Researcher: One lysine stands out on this target, gripped by two acids of the starting binder at once. The target is a DUF393 domain-containing protein from a Flavobacteriaceae bacterium, and the binder is a 94-residue miniprotein.
Target sequence: MNKVYYDDKCVVCHSGITYLKKKHPKSNIEFFEISRLDDPIPYSKAIIGEFETNKFKGFDTIIILLRKLGYKKLSVIIGIPVLKQFFSILYYIFAQLIRPLLPKREV
Starting binder: HVEQAKKIIKELERKLIELLFIAFRFLIALVIGDKPGAKILYKQYKKQYKKFEKKFKEFVKVIKNIKDEKEYKKLKEEAEDFKDDLDFFEIFPL

Predicted structure:
């Protein structure tokens, strides 16, 4: 059971997920557009991943998603503690502070 | 041979990190609306991607000369991993 919830009103997020879906059409990862959920609020602050029985958010979800899609070297590199902390902070700034101010896609 | 291939692995890892940071700088330029900066960074990204691709092709050539089946299999797995990363960074079509 591999589920990823993302903000499909965000052009950056939508484009990234769309790209990954095109590259991996036979993955067993389900991608959910939060605009189609009855209650999007719990998923609105960051990308959320449910992988097997574990729930992840933010950059942790991005690392695991890339690993499950087969990007072993990249996922190891961005998971190195110094780099992971650096990108986690930057993702938080993007997701919480910048993303709400960007023009939204029509869905 | 094997030692040459291992040195190339280190160069590939370094180029992968460099490409990651250029891609990140490009994303920042897009988010803040710096269109001239984004153009420059996109050109740098394409140049760095071609350097990574060239070094990857050199790696594949070197490992083909390896007769030790055990070492060849290990290095072939490394090549497949780098090929996947090369494909990941080809995400900016015009």
């Amino acid at each position: 059971m591999n589920k990823v919830y993302y903000d499909d009103k965000c052009v950056v997020c939508h484009s990234g997920i769309t790209y990954l879906k095109k590259k991996h059409p036979k993955s067993n990862i389900e991608f959910f557009e939060i605009s189609r959920l009855d209650d999007p609020i719990p998923y609105s602050k960051a990308i959320i991943g449910e992988f097997e029985t574990n729930k992840f958010k933010g950059f942790d979800t991005i690392i695991i998603l890339l690993r499950k899609l087969g990007y072993k070297k990249l996922s190891v590199i961005i998971g190195i503690p110094v780099l992971k902390q650096f990108f986690s902070i930057l993702y938080y700034i993007f997701a919480q502070l910048i993303r709400p101010l960007l023009p939204k896609r029509e869905v | 041979h094997v030692e040459q291939a291992k040195k190339i692995i280190k160069e590939l890892e370094r180029k992968l990190i460099e490409l990651l940071f250029i891609a990140f700088r490009f994303l920042i330029a897009l988010v803040i609306g710096d269109k001239p900066g984004a153009k420059i960074l996109y050109k740098q990204y394409k140049k760095q991607y071609k350097k990574f691709e060239k070094k990857f092709k050199e790696f594949v050539k070197v490992i083909k000369n390896i007769k030790d089946e055990k070492e060849y299999k290990k290095l072939k797995e490394e090549a497949e991993d780098f090929k996947d990363d090369l494909d990941f960074f080809e995400i900016f079509p015009l």
Which lysine is it, what surrounds it, and how far can the answers be trusted?

Modeller: It is the target's K73, in a helix. The binder's E13 (helix 1) and E78 (helix 3) both form salt bridges with it. Further along, helix 1 of the binder lays I17, L20, F21 and F24 over a greasy strip of the target: I77, I78, L83, F86, F87 and L90. Helix 3 brings D85, D87 and F88 to the target's K23, Y71 and L74. As for trust, the structures and the effects on binding are all computed, presumably sensible guesses from a prediction model, and none has been measured.

Researcher: Trial 1 is F21->W, a larger aromatic in the middle of helix 1. What happens?

Modeller: The swap is expected to hurt badly. F21 sits against the target's L83, F86 and F87, whereas W21 has no contact the model is sure of. Tryptophan's extra bulk may be more than this spot can take. The parent sequence keeps F21.

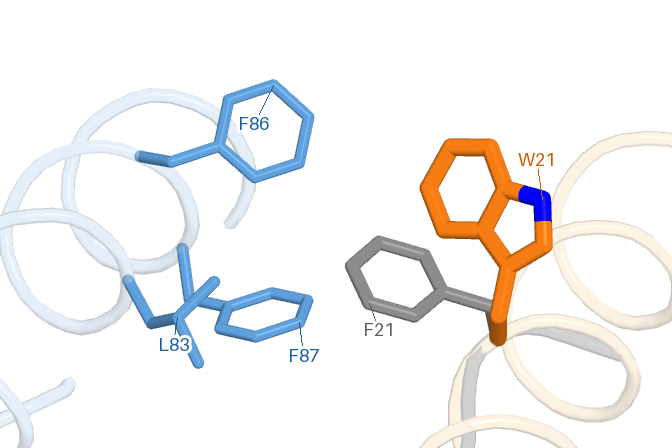
The binder's F21->W swap beside the target's L83, F86 and F87, with the old side chain gray, the new one orange and the target blue. The close-ups each come from a single predicted structure, whose polar contacts are dashed; the text follows the consensus of the predictions, so the two can differ.

Researcher: Trial 2 is L20->V, one turn of helix or less from the last position. Does a shorter side chain matter there?

Modeller: It is expected to be a much stronger binder, so V20 enters the parent sequence. L20 touches the target's I78 and F87; V20 keeps only F87. Nearby, the binder's D85 now leans on the target's K73, while D87 loses its salt bridge with the target's K23. Valine's smaller size may suit the space beside F87 better, though the contact list alone does not account for so large a gain.

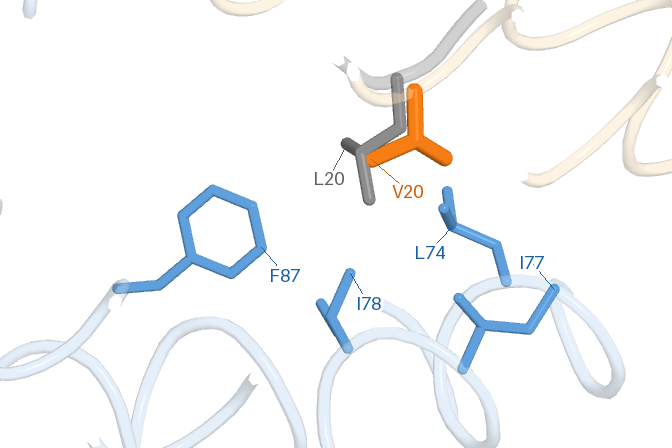
The binder's L20->V swap near the target's L74, I77, I78 and F87.

Researcher: Trial 3 joins two swaps, I17->Y/I91->T, one on helix 1 and one on helix 3. How does the pair do?

Modeller: Together they are expected to hurt a great deal, and neither is kept. Y17 holds the target's I77 and adds L83, and T91 still touches the target's Y19, as I91 does. The losses are elsewhere: the D85 side chain gives up its hydrogen bond to the backbone of the target's L74, and the D87 backbone gives up one to K23. Those lost bonds may explain the drop, but the trial cannot say which swap is to blame.

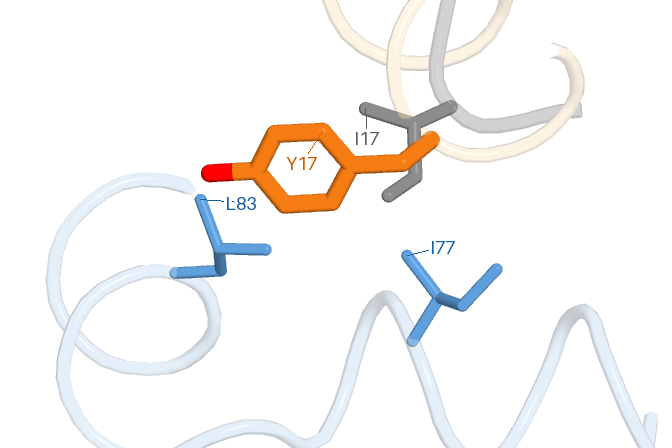
The binder's I17->Y swap near the target's I77 and L83.

Researcher: Trial 4 returns to position 21 with F21->M, which trades the ring for a flexible chain. What is the verdict?

Modeller: A weaker binder is expected, so F21 stays. In the current parent sequence F21 rests on the target's L83 and F87; M21 rests on F86 and F87 instead, and the binder's F24 lets go of F86. Contacts shift more than they vanish, so they explain the loss only in part.

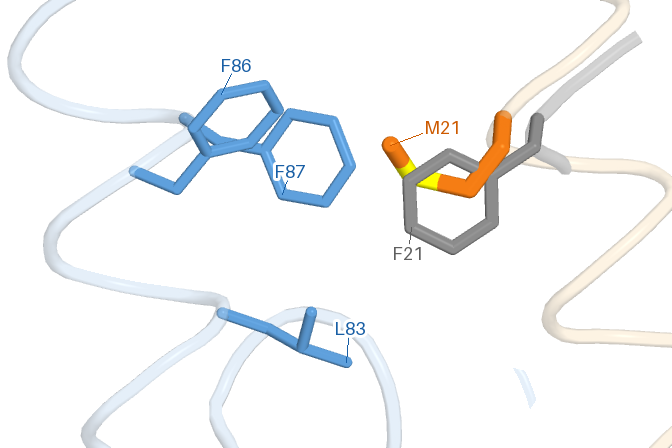
The binder's F21->M swap near the target's L83, F86 and F87.

Researcher: Trial 5 moves to helix 3 with D85->R, reversing a charge. What does the target make of it?

Modeller: This one is expected to be a much weaker binder, and D85 remains. The aspartate touches the target's K73 and L74, and its side chain hydrogen-bonds to the backbone of L74. R85 has no contact that can be relied on. A likely reason is charge: an arginine here faces the target's lysines, K72 and K73, and like charges repel.

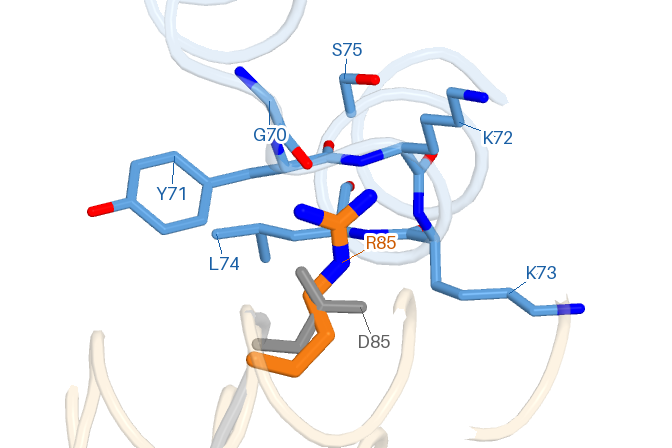
The binder's D85->R swap, laid onto the earlier design's pose, near the target's G70, Y71, K72, K73, L74 and S75.

Researcher: Trial 6 is gentler at the same place, D85->N, which keeps the shape and drops the charge. Is that enough?

Modeller: Again the swap is expected to hurt severely, and it is dropped. N85 only grazes the target's Y71 and L74, without the hydrogen bond to L74 or the contact with K73. The binder's D87 regains its salt bridge with the target's K23, yet the prediction is no better for it. Since asparagine is nearly the same size as aspartate, the missing negative charge is a reasonable suspect.

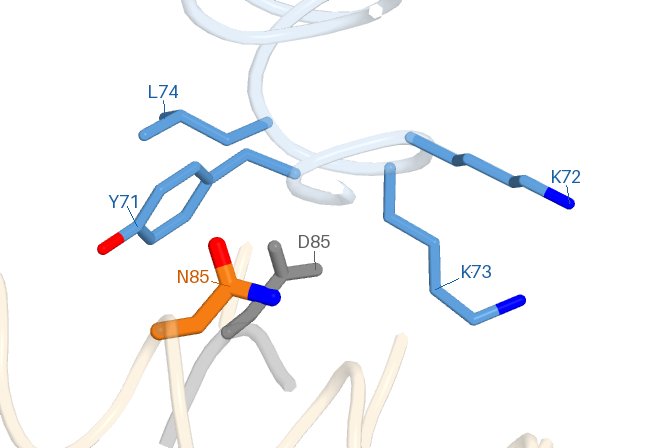
The binder's D85->N swap near the target's Y71, K72, K73 and L74.

Researcher: Trial 7 is F24->Y, which adds a single hydroxyl to a ring on helix 1. What does that do?

Modeller: It is expected to make a far weaker binder, so F24 stays. F24 spans the target's F86, F87 and L90; Y24 keeps only L90. The polar hydroxyl may sit poorly among such greasy neighbors.

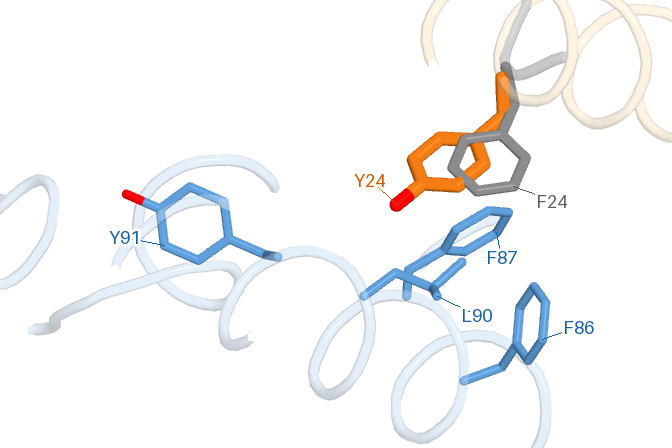
The binder's F24->Y swap near the target's F86, F87, L90 and Y91.

Researcher: Trial 8 takes the ring away altogether, F24->L. How does leucine fare?

Modeller: The swap is expected to help, and L24 joins V20 in the parent sequence. L24 holds the target's F86 and F87 but gives up L90, which the binder's L27 picks up. V20 also gains the target's I77. There is a cost, since D85 loses its hydrogen bond to the backbone of L74. The smaller leucine may leave its neighbors more room to reach the target.

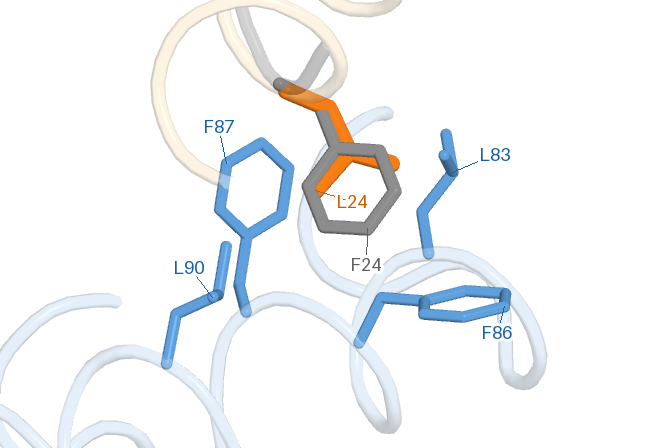
The binder's F24->L swap, with the old binder laid onto the new pose, near the target's L83, F86, F87 and L90.

Researcher: Trial 9 is another pair, I17->L/F21->I, both on helix 1. What does the model expect?

Modeller: A stronger binder, and both swaps are carried forward. L17 touches the target's I77 just as I17 does. I21 makes only a faint contact with the target's L83, where F21 packs more firmly, and the binder's D81 loses a hydrogen bond to the backbone of K72. Nothing in these contacts explains the gain, and the two swaps cannot be given separate credit.

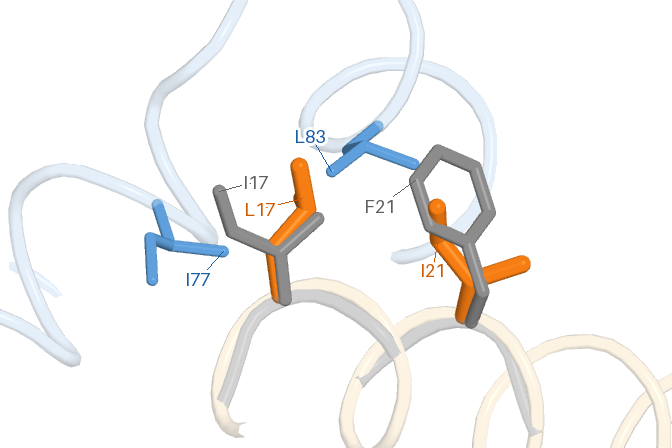
The binder's I17->L and F21->I swaps near the target's I77 and L83.

Researcher: Trial 10 is I21->W/D85->L, touching two positions already seen. Does the new background change anything?

Modeller: The pair is expected to hurt badly, and the parent sequence stands. I21 and D85 make only light contacts beforehand, I21 with the target's L83 and D85 with Y71, K73 and L74. Neither W21 nor L85 has a dependable one. Tryptophan's bulk and the loss of a negative charge near lysines could both contribute, but the trial does not separate them.

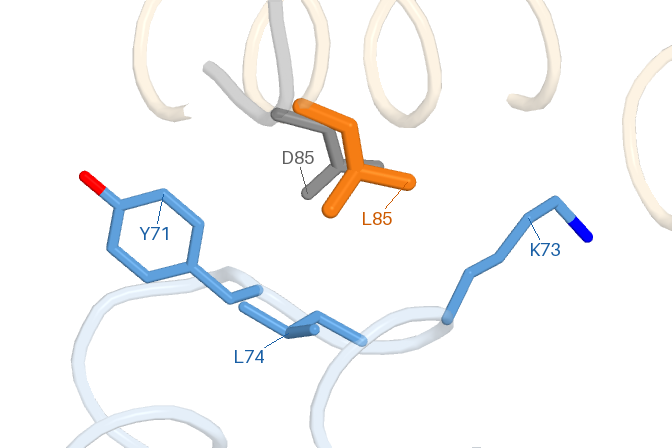
The binder's D85->L swap near the target's Y71, K73 and L74.

Researcher: Trial 11 is F88->M on helix 3. Is the ring needed?

Modeller: Apparently not: the swap is expected to leave binding about the same, so F88 simply stays. F88 lies on the target's Y71 and L74, and M88 keeps Y71 alone. Methionine is also greasy and fairly large, which may be why little changes.

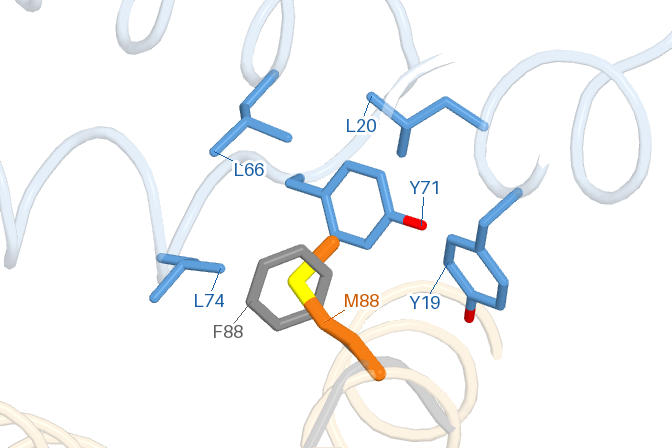
The binder's F88->M swap near the target's Y19, L20, L66, Y71 and L74.

Researcher: Trial 12 is L94->N, at the binder's very last residue, in a loop. Can that matter?

Modeller: It is expected to be a weaker binder, and L94 is retained. Neither side chain has a steady contact with the target, and the one change nearby is a gain, a hydrogen bond from the D87 backbone to the target's Y19. The contacts give no reason for the loss.

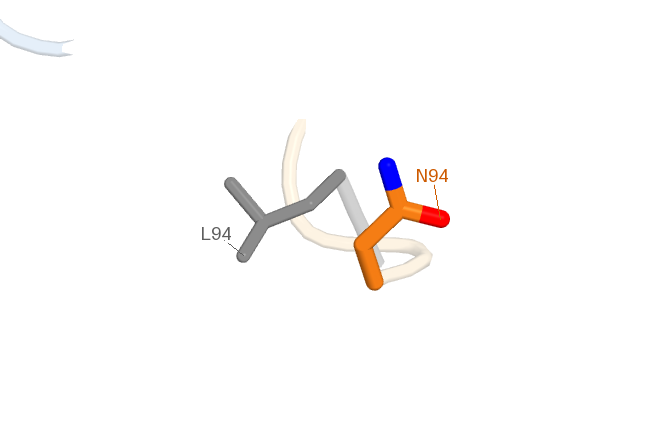
The binder's L94->N swap, with no target residue close enough to be drawn.

Researcher: Trial 13 is L24->F, restoring the original ring among the newer neighbors. What follows?

Modeller: Much weaker binding is expected, so L24 stays. F24 now meets the target's L90 and leaves F86 and F87. The binder's L27 loses L90, and V20 loses I77. The larger ring may be crowding its neighbors out, in keeping with the trial that first brought in leucine.

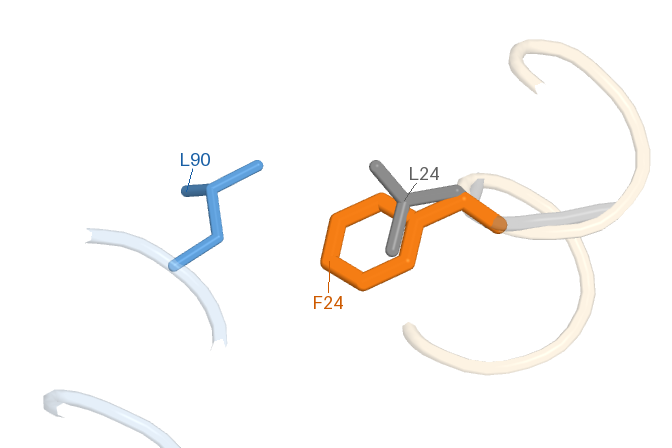
The binder's L24->F swap, with the old binder laid onto the new pose, near the target's L90.

Researcher: Trial 14 is L17->K, a charge in place of a greasy side chain. How does it land?

Modeller: It is expected to bind about equally well, and L17 is kept. K17 still touches the target's I77, and I21 rests a little more firmly on L83. Lysine's long carbon chain can probably stand in for leucine here.

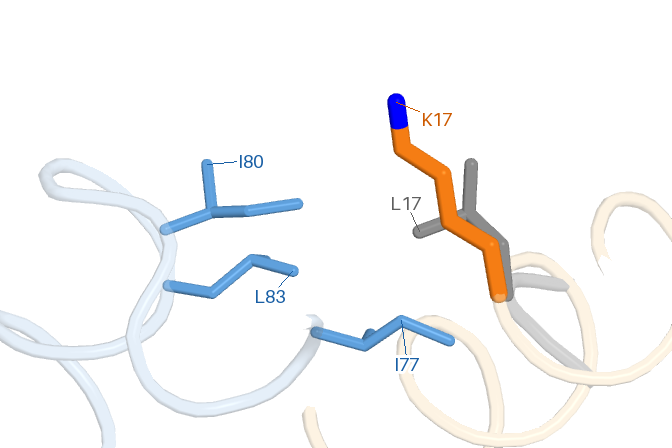
The binder's L17->K swap near the target's I77, I80 and L83.

Researcher: Trial 15 is L24->P, a proline within helix 1. What is the effect?

Modeller: The swap is expected to hurt greatly, and it goes no further. P24 keeps the target's F87 but loses F86, while L17 lets go of I77 and L27 of L90. D85 recovers its hydrogen bond to the backbone of L74, without rescuing the prediction. Proline generally disturbs a helix, which would fit losses on both sides of it.

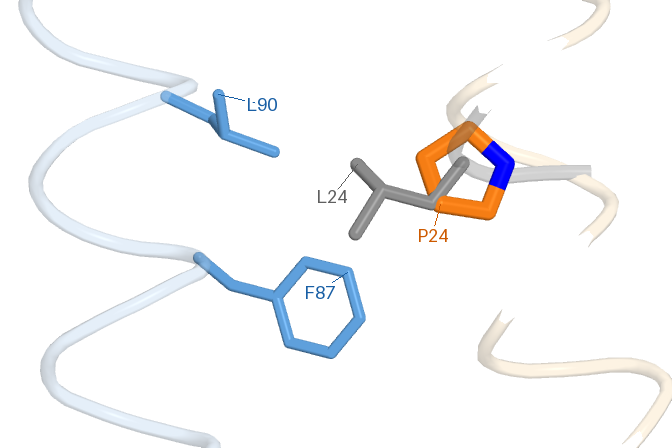
The binder's L24->P swap, with the old binder laid onto the new pose, near the target's F87 and L90.

Researcher: Trial 16 is V20->A, trimming that side chain further. Does smaller still work?

Modeller: No, a far weaker binder is expected, and V20 stays. Valine reaches the target's I77 and F87; A20 has no contact the model trusts. Alanine is probably too short to fill the space.

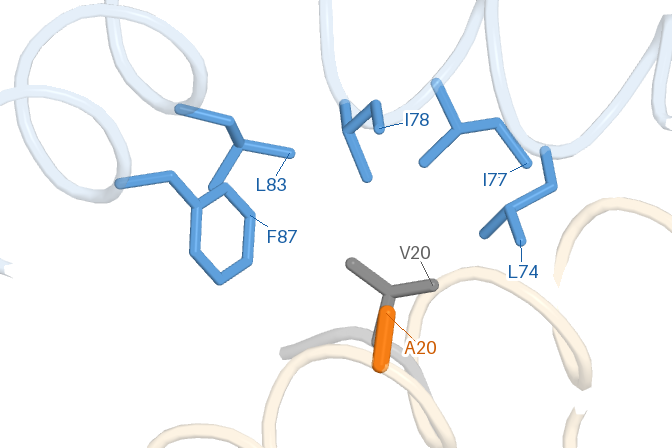
The binder's V20->A swap near the target's L74, I77, I78, L83 and F87.

Researcher: Which design stands at the end, and how does it compare with the start?

Modeller: The best is the parent sequence left by trial 9, which carries I17->L/L20->V/F21->I/F24->L. It is expected to be a much stronger binder than the starting design.
Final binder: HVEQAKKIIKELERKLLELVIIALRFLIALVIGDKPGAKILYKQYKKQYKKFEKKFKEFVKVIKNIKDEKEYKKLKEEAEDFKDDLDFFEIFPL

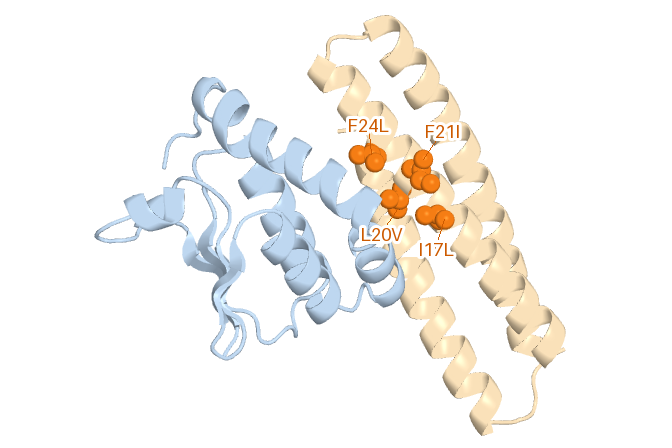
The whole final complex, with the target pale blue, the binder pale orange and the side chains that differ from the start shown as orange spheres.

Researcher: What, then, does this target want from a binder?

Modeller: The predictions favor a greasy helix 1 of measured size. Position 20 wants valine: leucine is predicted to be worse, and alanine much worse. Position 24 wants leucine to cover the target's F86 and F87, and phenylalanine, tyrosine and proline are all disfavored. At position 21, tryptophan and methionine are best avoided; isoleucine looks good, but it arrives together with I17->L. Position 17 is more forgiving, with leucine and lysine about equal over I77.

The target's lysines call for acids. In the final model E13 and E78 pair with K73, and D84 and D87 with K23, though no trial tests those four. Position 85 is best left as aspartate, since arginine and asparagine each look much worse, even though its own contacts come and go. Position 88 accepts phenylalanine or methionine against Y71. At position 94 leucine is favored over asparagine, for reasons the contacts do not show.